Mutating a nanobody against ZnuC

The target is the bacterial high-affinity zinc uptake system ATP-binding protein ZnuC.

Target sequence: MPEGRRSPADRAEVVAELEHVCVDFGGDRVLDQVDLRIRRGDFLGVIGPNGAGKTTLLRVLLGLVRPTCGHVRLFGQELRRFRDWHRVGYVPQKAVAFETRFPATVLEVVLSGRAGRVGAGRRFGPHDRGAAEAALRTTGLWELRDRLVGRLSVGQQQRVFIARALANEPELLLLDEPTVGVDPEGEERFYGLLRHLNRERGTTVVLVSHDVTAVAREVSQLACLNRTLFFHGPPEEALRAGTVERLYGARNLVVAHRH

Starting nanobody sequence: EVQLVESGGRLVRTGGSLRLSCAASGFTPRILLMGWFRQAPGKEREVVAAIAPFTSSTTHASFVKGRFTISRDNAKNTVYLQMNSLKPEDTAVYYCAANPFGLMLSESDNTYWGQGTQVTVSS

The predicted pose of the binder on its target:
């Protein structure tokens, strides 16, 4: 059996599960009976067009959006009872600020990721500062630690948010459209970092994106979403089956036929 | 489940003072950035002040220079806006905003908003 087929990995622990999950906003169904099992050590790409429900899926996993049907579990626990949030890291989609830029240094932002371990209102100690330093070194930001985040490039800012998420040493890392606005070199550094976290540290990674080509080259599993989950499996299988064309329509045919 | 509840808006005289409060609640107590916006009738919503709760760093819009001060109670997840030397042009609905995950407050999906509190400054 080829070692890269992940047959032994199919028996890996399920760290996040959606079971028949529905989400409705104002009568509009945004997610429709979504079934998804994320296993420890997965590098999962969730792809789909804008408005497909990708961000909603992440927000359901984060407990920020309550499903109207179905069940969600993290690490075997029902989501509404889940309290071990230090085990989950989240990197939001970079939003273009309408009117406000936050004046914080790189180190301050990354250290704030430790707030959950020290409790609300408590001071950070040597362990917290050590974890922040490690996260900054992992993301290549240690030499920029005293710089204001607002003065960094888009790609550097994204790495700051990754470092903040890493400060708690999460077992599951969720990323929402993390390469929007990032130049090609920054994007390559970003995927290199995710490969390191996944392959060398065993971090389970979930990445939502509309960029099929970049994601399909990097991930071990691909999920195709447009309100429903059309496919979940190895990316080469999705490309071969024409699943990406059905998801995005004819204008994406070039991506689907690389092989 | 992140909820923001503003309070403290009322009618005050020109030159008066007022303190607004915004209490944050929900399952994510680690709010990274909070701020105050205002919207006068017929105008776009505009930023007044923002604060990083974890460092007490603040910014204020130039039009409130020295008159308004944003602050936070570290124990209560509550942000305040102290408004002094109020002018009729400060009349607006004041909104609390929070971003639990990012460093920017915007109209995007990552920013949570309260329902607003009315401040009216009479001549």
């Amino acid at each position: 059996m080829p070692e890269g087929r992940r047959s032994p990995a199919d028996r890996a622990e399920v760290v996040a599960e959606l079971e028949h999950v529905c989400v409705d906003f104002g009568g509009d169904r945004v997610l429709d009976q979504v079934d998804l099992r994320i296993r420890r050590g997965d590098f999962l790409g969730v792809i789909g067009p804008n408005g497909a429900g990708k961000t909603t899926l992440l927000r359901v996993l984060l407990g920020l959006v309550r499903p109207t049907c179905g069940h969600v579990r993290l690490f075997g626990q029902e989501l509404r009872r889940f309290r071990d949030w230090h085990r989950v890291g989240y990197v939001p989609q970079k939003a273009v600020a309408f009117e406000t830029r936050f004046p914080a240094t790189v180190l301050e932002v990354v250290l704030s990721g430790r707030a959950g371990r020290v409790g609300a209102g408590r001071r950070f100690g040597p362990h917290d500062r050590g974890a922040a330093e490690a996260a900054l070194r992992t993301t290549g930001l240690w030499e920029l630690r005293d710089r204001l985040v607002g003065r960094l490039s888009v790609g550097q800012q994204q790495r700051v948010f990754i470092a903040r998420a890493l400060a708690n040493e999460p077992e599951l890392l969720l990323l929402d459209e993390p390469t929007v606005g990032v130049d090609p070199e920054g994007e390559e550094r970003f995927y290199g970092l995710l490969r390191h976290l996944n392959r060398e540290r065993g971090t389970t990674v979930v990445l939502v994106s509309h960029d099929v080509t970049a994601v399909a080259r990097e991930v071990s599993q691909l999920a195709c979403l447009n309100r429903t989950l059309f496919f979940h499996g190895p990316p080469e299988e999705a490309l071969r089956a024409g699943t990406v064309e059905r998801l995005y329509g004819a204008r994406n045919l070039v991506v689907a036929h690389r092989h | 489940e992140v909820q923001l509840v503003e309070s403290g808006g009322r009618l005050v005289r020109t030159g008066g003072s007022l303190r607004l409060s915004c209490a944050a609640s929900g399952f994510t107590p680690r709010i990274l950035l909070m701020g105050w916006f205002r919207q006068a009738p017929g105008k776009e919503r505009e930023v007044v002040a923002a604060i990083a709760p974890f460092t007490s760093s603040t910014t204020h819009a130039s039009f409130v220079k020295g008159r308004f001060t944003i602050s936070r109670d570290n124990a209560k997840n509550t942000v305040y806006l102290q408004m002094n030397s109020l002018k009729p042009e400060d009349t607006a609905v004041y909104y609390c905003a929070a971003n639990p995950f990012g460093l920017m407050l915007s109209e995007s999906d990552n920013t949570y908003w309260g329902q607003g509190t009315q401040v009216t400054v009479s001549s």

Every structure and binding effect described here is a computational prediction, not an experimental measurement.

Trial 1. The starting nanobody, our first baseline, receives phenylalanine 27 to methionine in CDR1, plus leucine 103 to tryptophan and aspartate 109 to tryptophan in CDR3. Phe27 rests against the target's Leu62, Gly63, Leu64 and Trp85, Leu103 meets target Phe161, and Asp109 has a backbone hydrogen bond with target Arg59. Were the binder to take on these mutations, the predicted result would be a large loss of binding. No reliable binding arrangement emerges, so the baseline stays. The bulky tryptophans may not fit, but any of the three changes could be responsible.

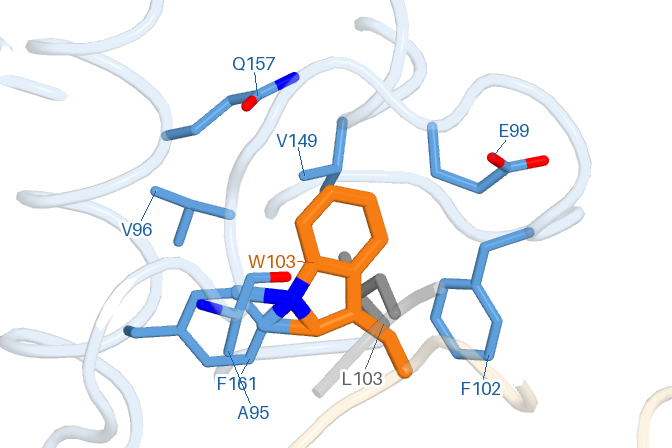
Binder leucine 103 to tryptophan, with the old side chain gray, the new one orange, and target residues including Phe102, Val149 and Phe161 blue. These views use one predicted model apiece and draw its polar contacts as dashes; the text goes by what most predictions agree on, which may be fewer bonds.

Trial 2. Alanine 52 to glutamate in CDR2 accompanies serine 106 to lysine in CDR3. Ala52 touches target Phe102, while Ser106 has no lasting partner. With both mutations, the design is predicted to be a far poorer binder than the baseline, which stands. The variant cannot be placed with confidence. One possible cause is that glutamate brings a negative charge beside an aromatic ring and near the target's Glu108.

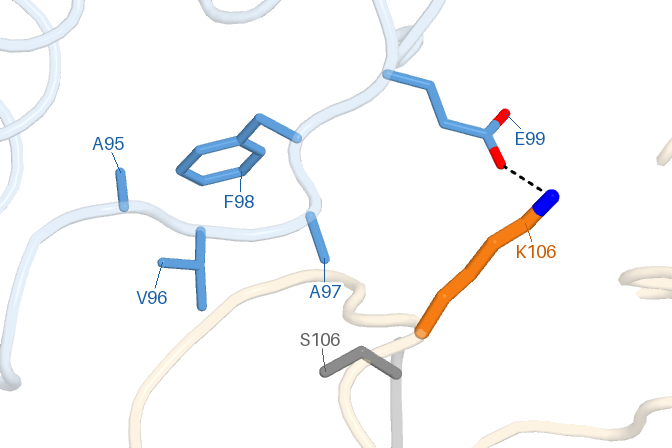
Binder serine 106 to lysine, with target residues Ala95 through Glu99.

Trial 3. Serine 57 to arginine in CDR2 comes with glycine 102 to threonine in CDR3. The old residues only graze the target's Pro103 and Phe161, respectively. Against the target, this variant is predicted to perform better than the baseline, and replaces it. Arg57 lies against target Phe102, hydrogen bonds to the backbone of target Pro103 and forms a salt bridge with target Glu108. Binder Thr102 meets target Ala95, and binder Pro100 gains a backbone hydrogen bond to target Arg164. Arginine's reach and charge plausibly suit this aromatic and acidic patch, though threonine may contribute too.

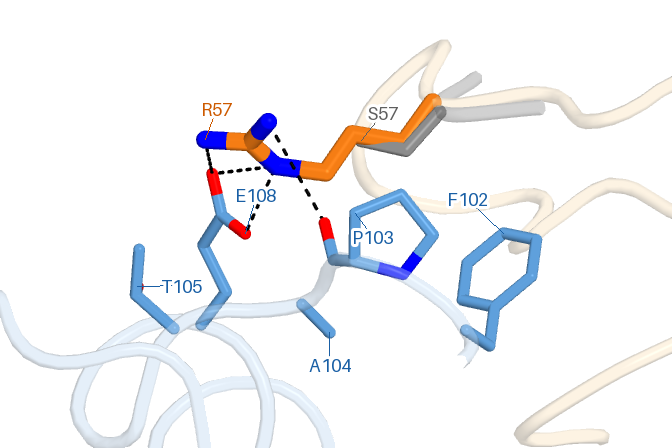
Binder serine 57 to arginine, with target Phe102, Pro103 and Glu108.

Trial 4. Leucine 32 to glycine in CDR1 is paired with aspartate 109 to serine. Leu32 sits against target Phe161 and Arg164, and Asp109 now forms a salt bridge with target Arg59. As a result of these mutations, predicted affinity is lost, and neither is kept. Neither new residue holds a steady contact, and the nanobody shifts on the target. Lost hydrophobic packing, the missing charge pair or both could explain the decline.

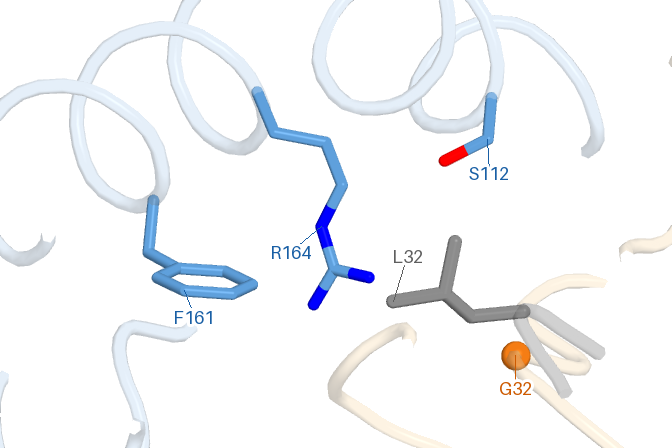
Binder leucine 32 to glycine, with target Ser112, Phe161 and Arg164.

Trial 5. Alanine 52 to leucine alters a CDR2 contact with target Phe102. Swapping in leucine is expected to leave the nanobody a stronger binder, and this becomes the baseline. Leu52 touches the same ring, while binder Arg57 loses its hydrogen bond to target Pro103. Because the mutation comes alone, it earns the credit: a larger nonpolar side chain probably covers the ring more fully.

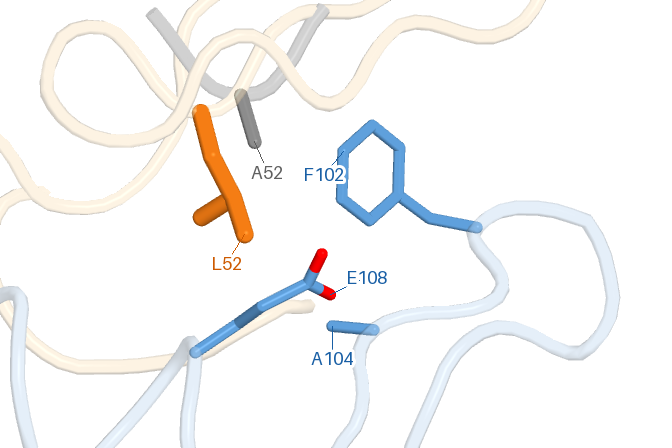
Binder alanine 52 to leucine, with target Phe102, Ala104 and Glu108.

Trial 6. Arginine 57 to glycine joins methionine 104 to arginine in CDR3. Arg57 engages target Phe102 and Glu108, and Met104 contacts target Ala97 and Glu99. Carrying both mutations, the modelled complex appears less stable than the baseline, so they are dropped. Arg104 runs along the target from Lys94 to Ala97, but Gly57 only brushes target Phe102. Losing the salt bridge and packing at position 57 likely outweighs the new contacts.

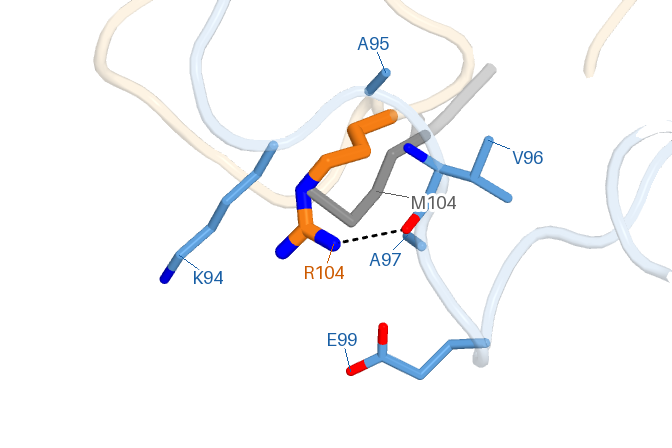
Binder methionine 104 to arginine, with target Lys94 through Ala97 and Glu99.

Trial 7. Threonine 58 to alanine trims a CDR2 residue that just reaches target Phe102. Were the binder to adopt it, predicted binding would be about unchanged, and the baseline stays. Ala58 has no persistent contact, and binder Met104 loses touch with target Ala97. The threonine side chain probably contributes little.

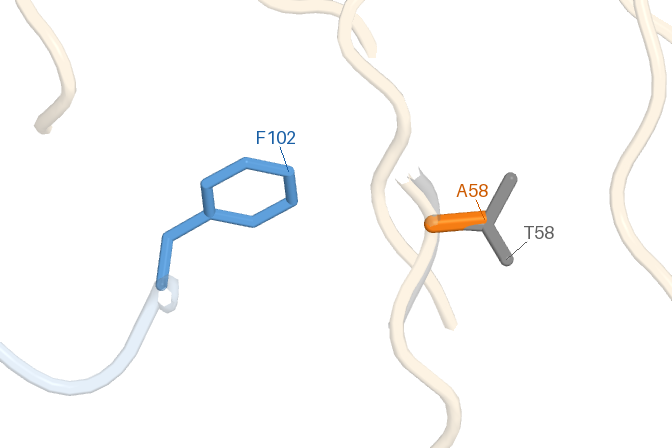
Binder threonine 58 to alanine, with target Phe102.

Trial 8. Proline 29 to serine, phenylalanine 54 to serine and methionine 104 to arginine change one residue in each CDR. Pro29 has no regular partner, Phe54 touches target Ala115 and Phe124, and Met104 touches target Ala97 and Glu99. With these in place, the prediction is a better binder than the baseline, and all three carry forward. Ser29 remains free, Ser54 meets target Ser112 and Phe124, and Arg104 keeps target Ala97. Binder Leu52 now reaches target Glu108, and binder Arg57 regains its hydrogen bond to target Pro103. A smaller residue 54 may let CDR2 settle closer, but no mutation is isolated.

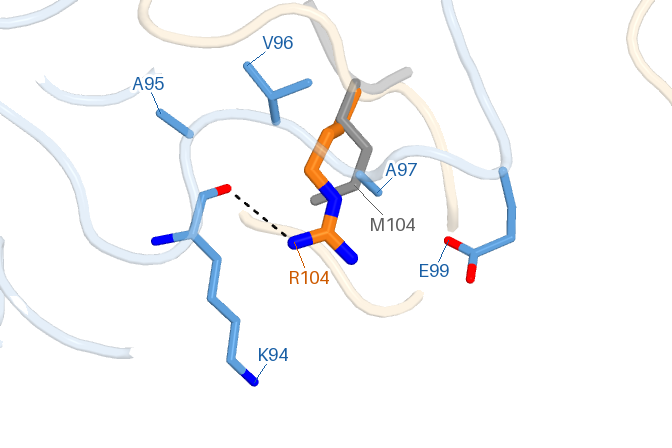
Binder methionine 104 to arginine, with target residues including Ala95, Ala97 and Glu99.

Trial 9. Serine 54 to alanine and threonine 55 to serine alter CDR2 neighbours. Ser54 contacts target Ser112 and Phe124, and Thr55 contacts target Glu108. Against the target, the variant is computed to perform on par with the baseline, and is not adopted. Both positions keep their partners, suggesting that the hydroxyl at 54 and the methyl at 55 are dispensable. A salt bridge between binder Asp109 and target Arg59 also appears, without evident net benefit.

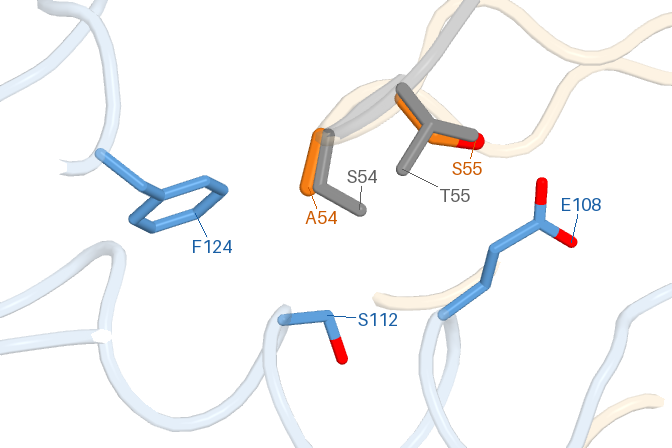
Binder serine 54 to alanine and threonine 55 to serine, with target Glu108, Ser112 and Phe124.

Trial 10. Leucine 103 to tyrosine changes a CDR3 residue lying among the target's Ala104, Val109, Val149 and Phe161. As a result, much of the predicted affinity is lost, and leucine stays. No dependable model of the complex forms. This nonpolar pocket probably cannot accommodate a large, rigid ring, which would also fit the result with tryptophan in trial 1.

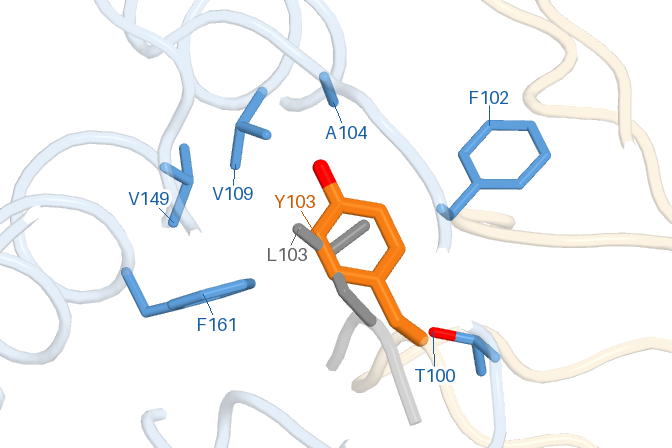
Binder leucine 103 to tyrosine, with target Ala104, Val109, Val149 and Phe161.

Trial 11. Arginine 30 to valine in CDR1 accompanies phenylalanine 101 to leucine and arginine 104 to leucine in CDR3. Arg30 touches target Ala115 and has a backbone hydrogen bond with target Arg164. Phe101 rests on target Leu64, Tyr90 and Pro92, and Arg104 on target Ala97. Swapping in all three is expected to leave a far weaker binder, so the baseline holds. Val30 lacks the hydrogen bond, Leu101 no longer reaches target Pro92, and Leu104 keeps its partner. Binder Leu103 also loses target Val149. Looser CDR3 packing may be responsible, as may the removal of two positive charges.

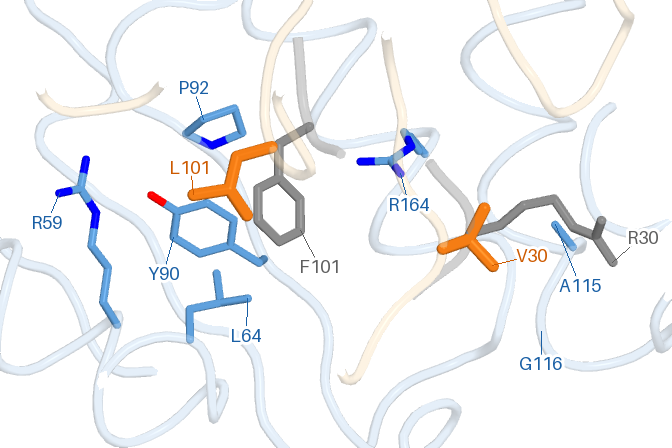
Binder phenylalanine 101 to leucine and arginine 30 to valine, with target Leu64, Tyr90, Pro92, Ala115 and Arg164.

Trial 12. Serine 54 to alanine returns, with asparagine 99 to aspartate and threonine 102 to serine in CDR3. Ser54 touches target Ser112 and Phe124, Asn99 has no stable contact, and Thr102 meets target Pro92 and Ala95. Carrying these mutations, the modelled complex appears about as stable as the baseline, which is retained. Ala54 keeps its partners, Asp99 stays unengaged, and Ser102 holds only target Ala95. These modest changes in size seem to be tolerated.

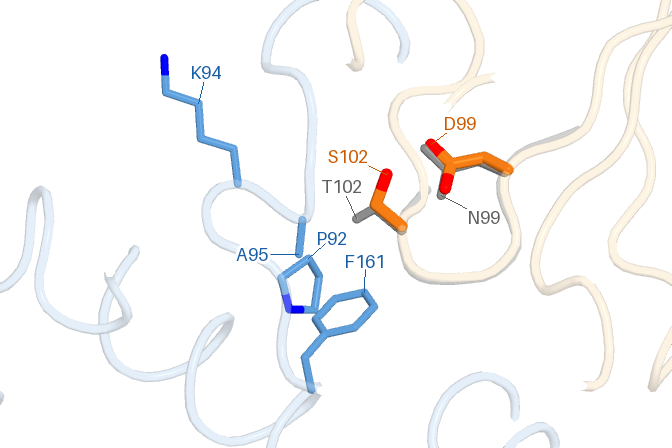
Binder threonine 102 to serine and asparagine 99 to aspartate, with target Pro92, Lys94, Ala95 and Phe161.

Trial 13. Leucine 32 to aspartate replaces a CDR1 side chain lying against target Val109, Phe161 and Arg164. Were the binder to take it on, the predicted result would be a large loss of binding, so it is discarded. Asp32 forms a salt bridge with target Arg164, but the nonpolar contacts vanish, and binder Arg30 and Pro100 lose their backbone hydrogen bonds to that arginine. A new charge pair apparently cannot repay these losses. Glycine at this position in trial 4 points to the same need for hydrophobic bulk.

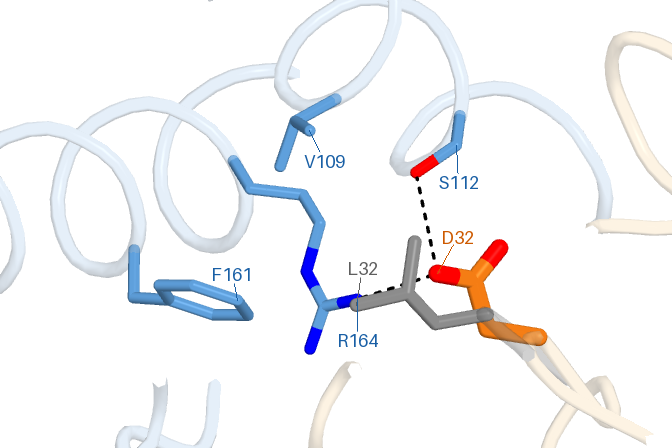
Binder leucine 32 to aspartate, with target Val109, Phe161 and Arg164.

Trial 14. Threonine 55 to serine is combined with asparagine 110 to phenylalanine in CDR3. Thr55 touches target Glu108, and Asn110 hydrogen bonds to target Arg59. As a result of the pair, predicted affinity is gained, and both are kept. Ser55 retains its partner, while Phe110 makes no sustained contact. Elsewhere, binder Phe27, Ser29 and Leu103 pick up target Arg83, Gly116 and Phe102, respectively, while some other contacts lapse. The contacts at the mutated positions do not explain the gain.

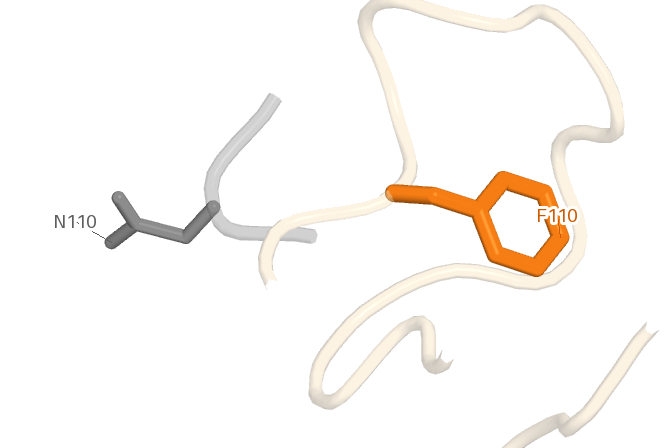
Binder asparagine 110 to phenylalanine, with the old binder laid onto the new pose and no target residue near enough to draw.

The design from trial 14 is the best overall, predicted to bind far better than the start through a confidently modelled interface. Its new residues are Ser29, Leu52, Ser54, Ser55, Arg57, Thr102, Arg104 and Phe110.

Final nanobody sequence: EVQLVESGGRLVRTGGSLRLSCAASGFTSRILLMGWFRQAPGKEREVVAAILPSSSRTTHASFVKGRFTISRDNAKNTVYLQMNSLKPEDTAVYYCAANPFTLRLSESDFTYWGQGTQVTVSS

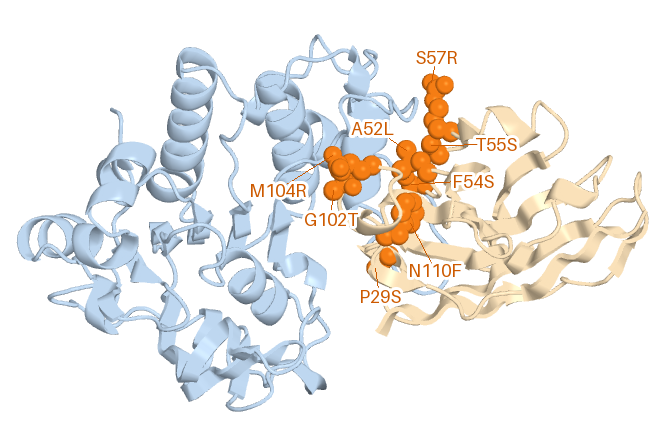
The final complex, with the target pale blue, the binder pale orange and side chains that differ from the start as orange spheres.

Against ZnuC, the predictions favor well-fitted nonpolar side chains at the core of the interface. Binder Leu32 lies against target Phe161 and Arg164, binder Leu103 among target Val109, Val149 and Phe161, and binder Leu52 on target Phe102. Single mutations support each of these choices. With less certainty, since they were changed only in combinations, the predictions favor arginine at binder position 57, pairing with target Glu108, and phenylalanine at 101, spanning target Leu64, Tyr90 and Pro92. Small side chains suffice at binder positions 54, 55, 58 and 102. The predictions disfavor large aromatic rings at 103 and trading the leucine at 32 for aspartate, even though a salt bridge results. Glycine at 32 or 57 and glutamate at 52 are probably also best avoided.